The target is the Stress-response A/B barrel domain-containing protein.

Target sequence: MIRHLGGFKFKDETTPEQIRYCFSELRAMVGQLPGLLKIEHGPHKSDEGLDEGLEHVFCMTFDSFESRDAYLPHPIHMERVELFGLYLERAIVLDFEPTPECTAAL

Starting minibinder: GGASSAARRAQLERQLAELEQLAERLVDYYEANRGSFEGEDAETARRSFERVLARIRDEADIVRQELKRQ

Backbone model:
């Protein structure tokens, strides 16, 4: 499974209601895009200072790299890129595939 | 005052322009790609597009009303 994850910093003038709306539309993509299995997000919760000023975190789980590749140009995704673009100052996005070899768990 | 009111009006005009440009891009994206969907996927894509577009148009209307007060 593929993780498509990252962080957002919203513009100073963006309101909490606008942020909630953005994430409501992000979550709504589940069930509209083949192979998008899950979306998780939340406010950044750390005082370490290793965050580059990002304030919100998201993680999307895809069943394959093929599904992730289809998502990127998909109109439903592009609509959300434009919506978030009204409110975002900066974003970082990273992708990886957790494998059993790269996993340690209880 | 005049200077403070002029700055507020300029901010609102920039916000309105951004909202209108976004609405145009949303329509363009949807129209360019609507043929890529079939059956229930086409209906889901249409509902998603219409919901986001309606929200952006509502925000634009709010800004237009505020501009009339300036």
């Amino acid at each position: 499974m593929i993780r498509h994850l990252g962080g957002f910093k919203f513009k100073d003038e963006t309101t909490p209601e606008q942020i909630r709306y953005c994430f409501s539309e992000l979550r709504a993509m589940v069930g509209q895009l083949p192979g998008l299995l899950k979306i998780e997000h939340g406010p950044h919760k750390s005082d370490e200072g290793l965050d580059e000023g990002l304030e919100h975190v998201f993680c999307m789980t895809f069943d394959s790299f093929e599904s992730r590749d289809a998502y990127l140009p998909h109109p439903i995704h592009m609509e959300r890129v434009e919506l978030f673009g009204l409110y975002l100052e900066r974003a970082i996005v990273l992708d990886f595939e957790p494998t059993p070899e790269c996993t340690a768990a209880l | 005052g005049g200077a403070s009111s002029a700055a507020r009006r300029a901010q609102l005009e920039r916000q309105l322009a951004e909202l209108e440009q976004l609405a145009e891009r949303l329509v363009d994206y949807y129209e360019a790609n609507r043929g890529s969907f079939e059956g229930e996927d086409a209906e889901t894509a249409r509902r998603s597009f219409e919901r986001v577009l309606a929200r952006i148009r509502d925000e634009a209307d709010i800004v237009r009303q505020e501009l009339k007060r300036q």

Every verdict on binding here rests on a prediction, and the structures too were computed rather than measured.

## Trial 1: Position 33

The first substitution, N to Y at position 33, ranked higher than the starting design. The starting binder could not be placed reliably on the target. Now Y33, in the binder's first helix, lay against target P75, I76 and E79 and made a hydrogen bond to E79. A large ring with a polar tip may have supplied an anchor that asparagine could not. This became the working design.

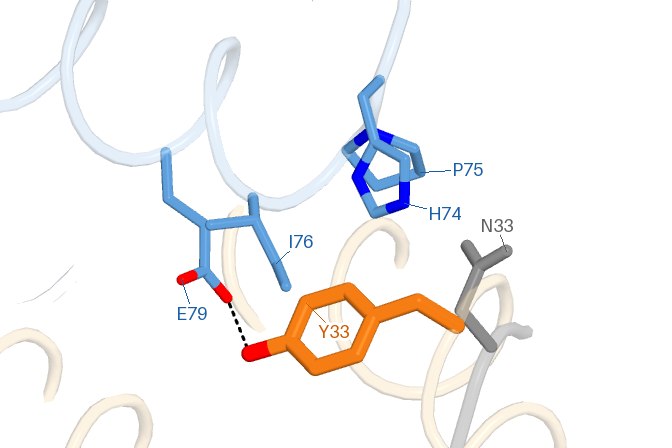
N to Y at position 33 near target H74, P75, I76 and E79, with the old binder laid onto the new pose, the old side chain gray, the new one orange and target residues blue. Throughout, dashed lines are the polar contacts of just the one model drawn; only those that persist from model to model count as bonds in the text.

## Trial 2: Positions 25 and 59

Together, R to Q at position 25 and E to L at position 59 were predicted to be very damaging. Binder R25 had formed a salt bridge with target E82, while E59, on the second helix, had hydrogen-bonded to target Q18 and Y87. The variant had no dependable docked arrangement, and either substitution could have been responsible.

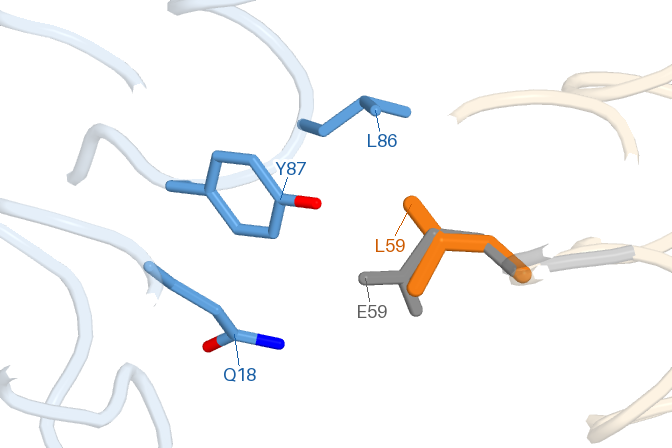
E to L at position 59, overlaid on the earlier pose, with target Q18, L86 and Y87.

## Trial 3: Position 32

A to K at position 32 was predicted to be tolerated, ranking about level with the working design. The alanine had only grazed target P75, and the lysine found no lasting partner. Elsewhere, binder I56 lost contact with target L86. Position 32 probably sat near enough to the rim to accept a long, charged side chain, but the substitution was not kept.

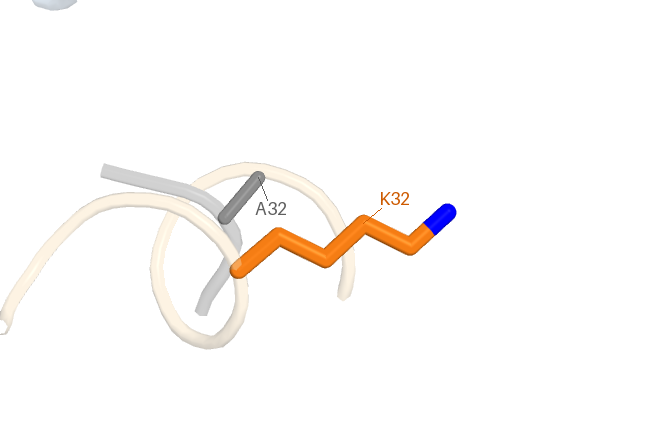
A to K at position 32, with the old binder laid onto the new pose and no target residue near enough to draw.

## Trial 4: Position 19

With L to K at position 19, predicted binding stayed about the same. Like leucine, the lysine rested on target L86, presumably through its hydrocarbon stem, though it brought a like charge near target K11. Binder L22 gained contact with target G85, and binder S48 and V52 with target E79, while Y33 lost its hydrogen bond. These shifts may have cancelled out, and L19 stayed.

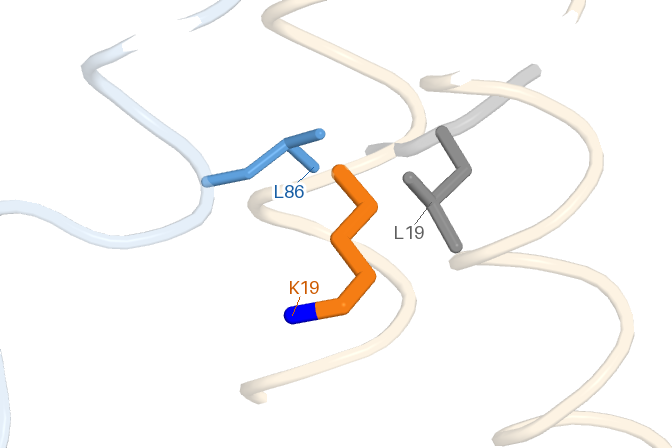
L to K at position 19 beside target L86.

## Trial 5: Positions 51 and 59

Pairing R to A at position 51 with E to S at position 59 gave a far poorer predicted binder. R51, in the binder's second helix, had made a salt bridge with target E25 and a backbone hydrogen bond with target Y21. Both replacements were short and uncharged, and no convincing complex emerged. This trial alone could not divide the blame.

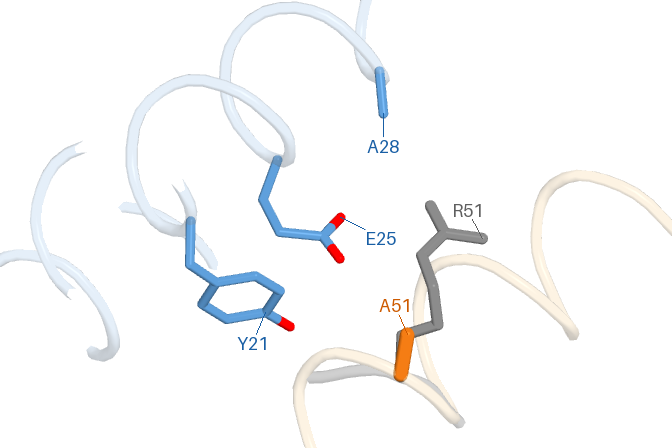
R to A at position 51, overlaid on the earlier pose, with target Y21, E25 and A28.

## Trial 6: Position 59

On its own, E to S at position 59 ranked far lower than the working design. The binder's placement became uncertain even with R51 present, so this substitution was enough to do serious harm. Serine can form hydrogen bonds, but it was probably too short to reach target Q18 and Y87 as glutamate had.

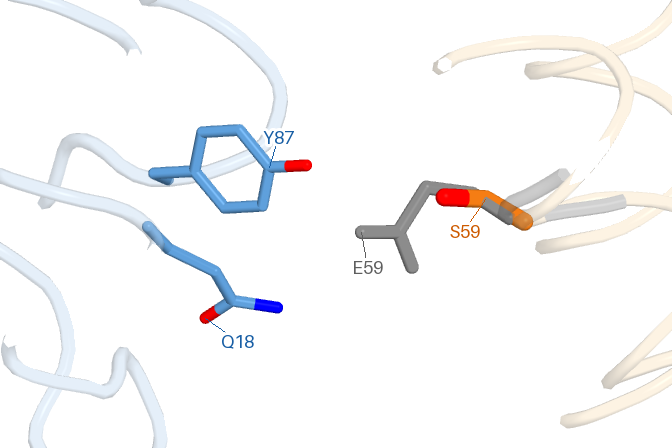
E to S at position 59, set on the earlier pose beside target Q18 and Y87.

## Trial 7: Position 25

R to Y at position 25 was predicted to weaken binding greatly. Arginine had paired with target E82, and with tyrosine the binder had no well-defined position on the target. A neutral ring cannot make that salt bridge, which suggests that this acidic spot favored a long, positive partner. R25 was retained.

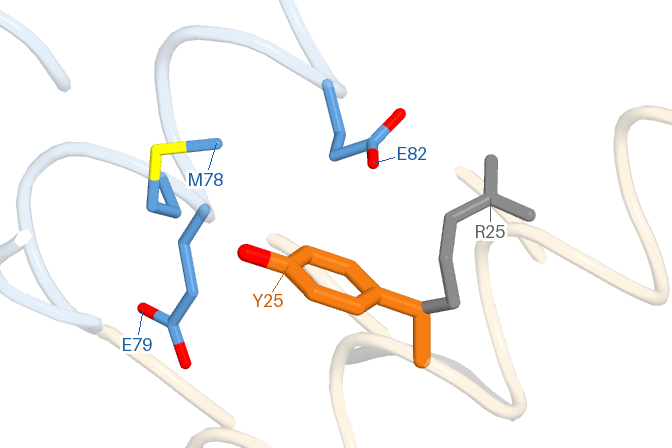
R to Y at position 25, set on the earlier pose near target M78, E79 and E82.

## Trial 8: Position 22

L to M at position 22 was predicted to strengthen binding greatly. Both residues nestled against target E82 and L86 from the first helix, and elsewhere binder E59 gained contact with L86. The flexible, unbranched methionine may have fitted this surface more closely, although the contacts hardly explain so large a gain. M22 joined Y33 in the working design.

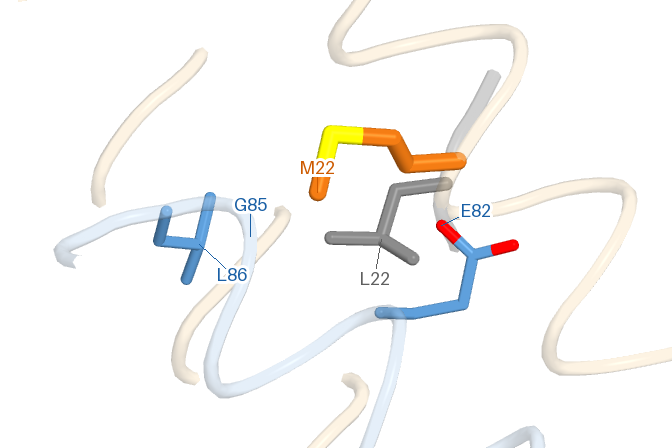
L to M at position 22 with target E82, G85 and L86.

## Trial 9: Positions 29 and 49

The variant carrying Y to F at position 29 and F to Y at position 49 ranked far lower. Binder Y29 had covered target P75, M78, E79 and E82, and phenylalanine kept all but E82. Y49 leaned on target E79, which F49 had only brushed. Binder R25 also lost its packing against E82, A32 its contact with P75, and V52 its backbone hydrogen bond with target Y21. Removing one hydroxyl, adding the other, or both may have disturbed the fit.

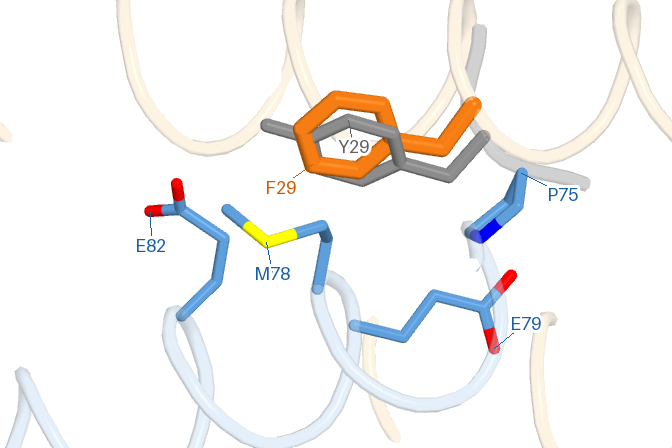
Y to F at position 29 with target P75, M78, E79 and E82.

## Trial 10: Positions 29 and 59

Y to F at position 29, this time with E to K at position 59, was predicted to be severely damaging. Before, binder Y29 had lain along the target helix and E59 against target L86; afterward, the binder could not be docked with any certainty. The charge reversal was a plausible cause, but the missing hydroxyl could also have mattered.

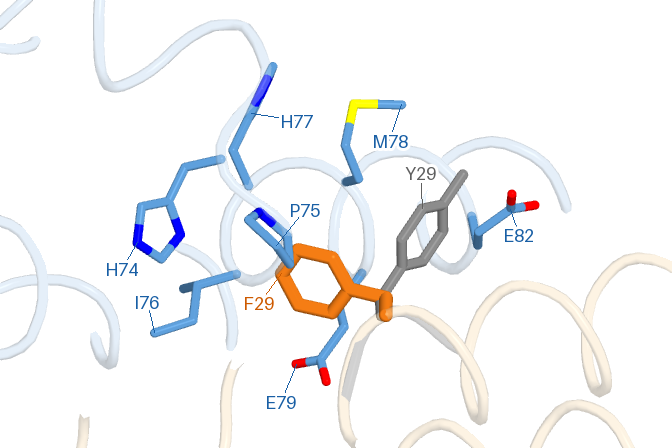
Y to F at position 29, overlaid on the earlier pose, with target H74 through E79 and E82.

## Trial 11: Position 52

After V to D at position 52, the design was predicted to bind much more weakly. The valine had sat against target E25 and L83, with a backbone hydrogen bond to target Y21. Aspartate left no trustworthy binding arrangement, probably because it put a negative charge beside both an acidic residue and a hydrophobic one. The working design kept V52.

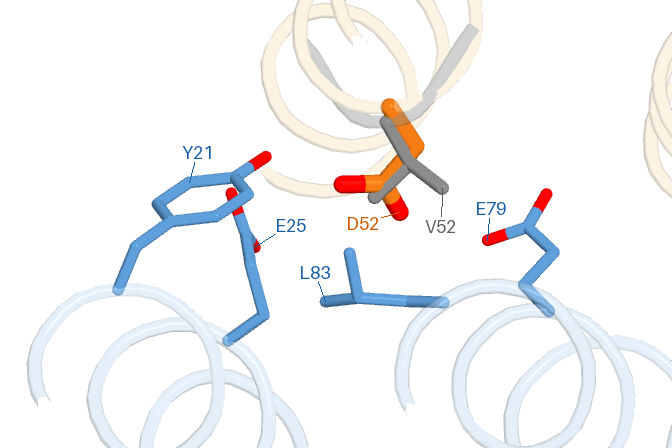
V to D at position 52, overlaid on the earlier pose, with target Y21, E25, E79 and L83.

## Trial 12: Positions 29 and 59

Combining Y to Q at position 29 with E to H at position 59 produced a much poorer predicted binder. It removed the ring that had spanned target P75, M78, E79 and E82, along with the glutamate beside target L86. The resulting complex was too uncertain to interpret, and neither substitution could be singled out.

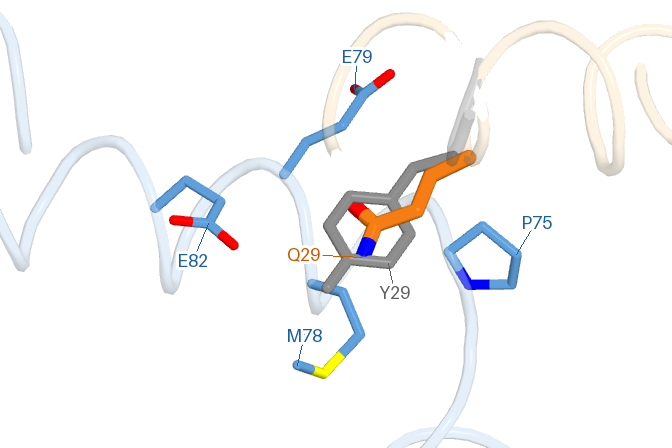
Y to Q at position 29, set on the earlier pose near target P75, M78, E79 and E82.

## Trial 13: Position 55

R to F at position 55 ranked far below the working design. The arginine had rested on target Y21 and formed a salt bridge with E17. Phenylalanine kept Y21 and reached target L83 and Y87, but gave up the charge pair. Binder L19, F37 and T44 gained contacts, while Y29 and A32 lost some around target P75. The added hydrophobic contact apparently could not make up for those losses.

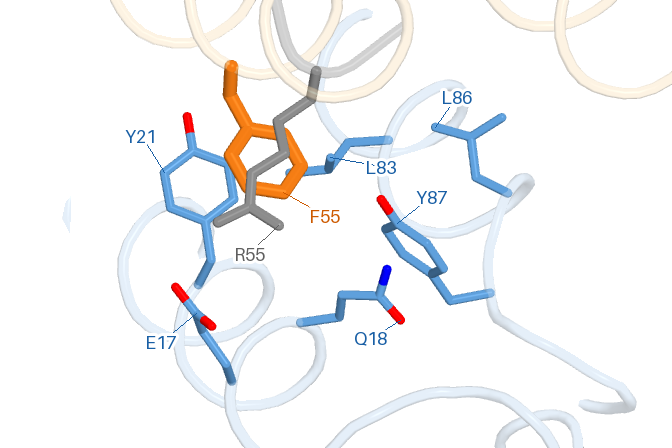
R to F at position 55 among target E17, Q18, Y21, L83, L86 and Y87.

## Trial 14: Position 51

R to V at position 51 was predicted to weaken binding sharply. Valine still touched target Y21 but could not form the salt bridge with E25. Its binder neighbor V52 lost its hold on both residues, and binder R25 no longer lay against target E82. The arginine may therefore have helped seat more of the interface than its own patch.

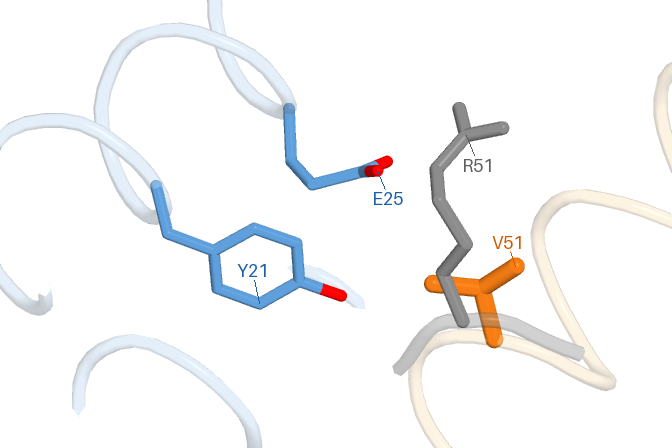
R to V at position 51 beside target Y21 and E25.

## Trial 15: Position 29

Y to H at position 29 made a far poorer predicted binder. The smaller ring kept target P75 and M78 but lost E79 and E82. Nearby, binder A32 slipped off P75, and Y33 lost its packing with I76 and E79. New contacts from binder L19, T44 and S48 did not compensate, suggesting that the full reach of tyrosine mattered here.

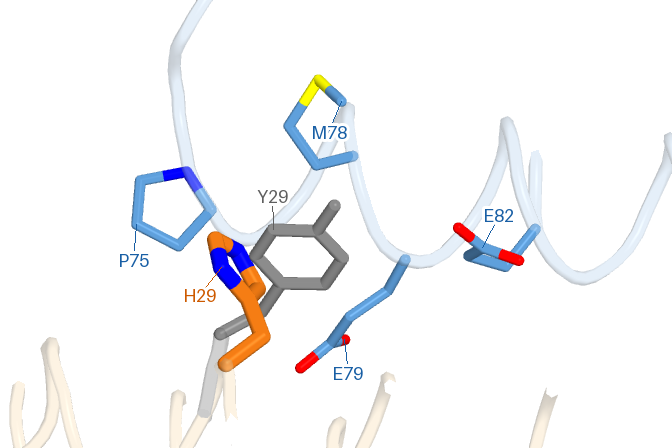
Y to H at position 29 with target P75, M78, E79 and E82.

## Trial 16: Position 49

F to M at position 49 ranked lower. Both side chains only skimmed target E79, so their direct contacts did not explain the drop. Binder Y29 did lose contact with E79, which hints that the ring of F49 helped support neighboring interface residues. F49 stayed.

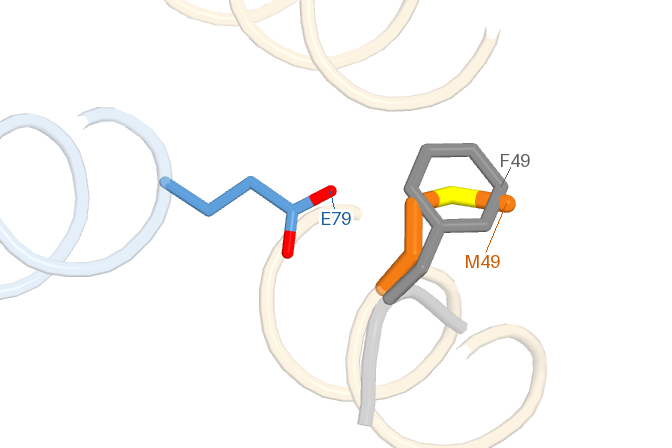
F to M at position 49 near target E79.

## Trial 17: Positions 44 and 45

T to I at position 44 with A to G at position 45 was predicted to be advantageous. In the second helix, isoleucine settled against target Q32, which threonine had scarcely reached, while position 45 remained in marginal contact with it. The larger nonpolar side chain offered a possible explanation, but neither substitution was tested alone. Both entered the working design.

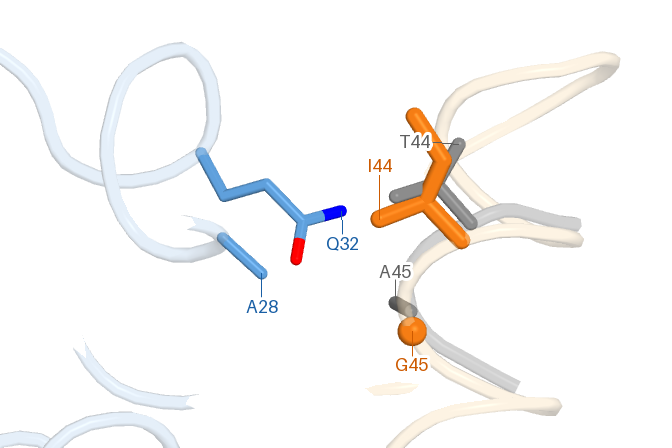
T to I at position 44 and A to G at position 45, with target A28 and Q32.

## Trial 18: Position 51

With R to K at position 51, the binder was predicted to bind more weakly. Lysine preserved the positive charge and the contact with target Y21, yet the salt bridge with E25 disappeared. As valine had also lost that bridge, the longer reach and broad charged tip of arginine seemed to matter. R51 was kept.

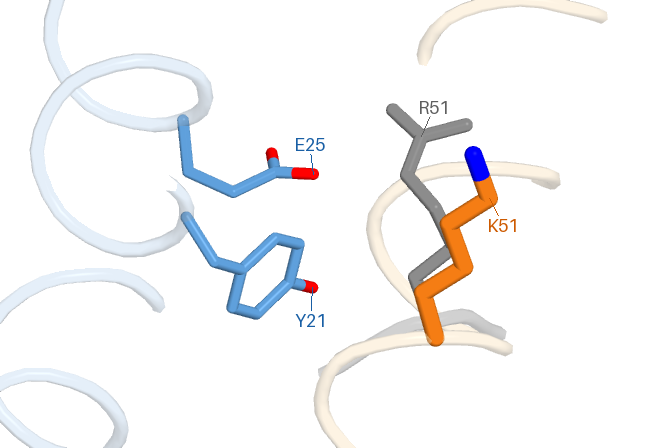
R to K at position 51 beside target Y21 and E25.

## The resulting design and what the target favors

The best design overall came from trial 17 and ranked far higher than the start. It carried L to M at position 22, N to Y at position 33, T to I at position 44 and A to G at position 45, and its interface was predicted with confidence.

Final sequence: GGASSAARRAQLERQLAELEQMAERLVDYYEAYRGSFEGEDAEIGRRSFERVLARIRDEADIVRQELKRQ

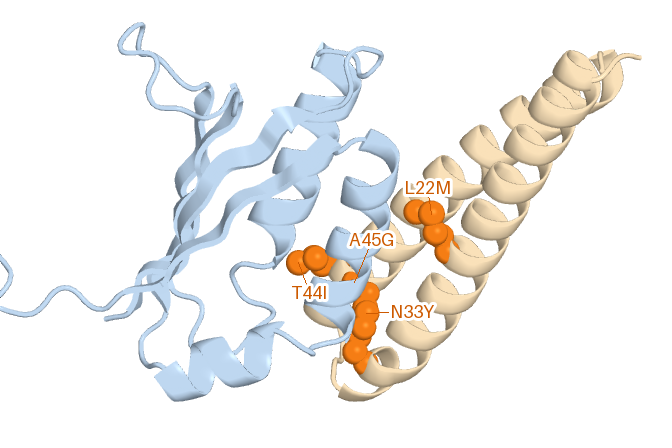
The whole final complex, with the target pale blue, the binder pale orange and side chains that differ from the start as orange spheres.

On the binder's first helix, the predictions favored broad side chains lying along the target helix from P75 to L86. That meant methionine at 22 against target E82 and L86, tyrosine at 29 across P75, M78, E79 and E82, and tyrosine at 33 with its hydrogen bond to E79. Binder L26 filled in between them, and arginine at 25 paired with target E82.

On the second helix, they favored arginines at 51 and 55, each resting on target Y21 and pairing with E25 and E17 respectively. Nonpolar binder V52 and I56 met target L83 and L86. Glutamate was preferred at 59, where it first hydrogen-bonded to target Q18 and Y87 and later lay against L86. Isoleucine at 44 and glycine at 45 were favored as a pair near target Q32.

Lysine was tolerated at binder positions 19 and 32, without benefit. The predictions argued against giving up the arginine salt bridges, even for lysine at 51, and against an acid at 52, serine at 59, a smaller ring at 29 or methionine at 49.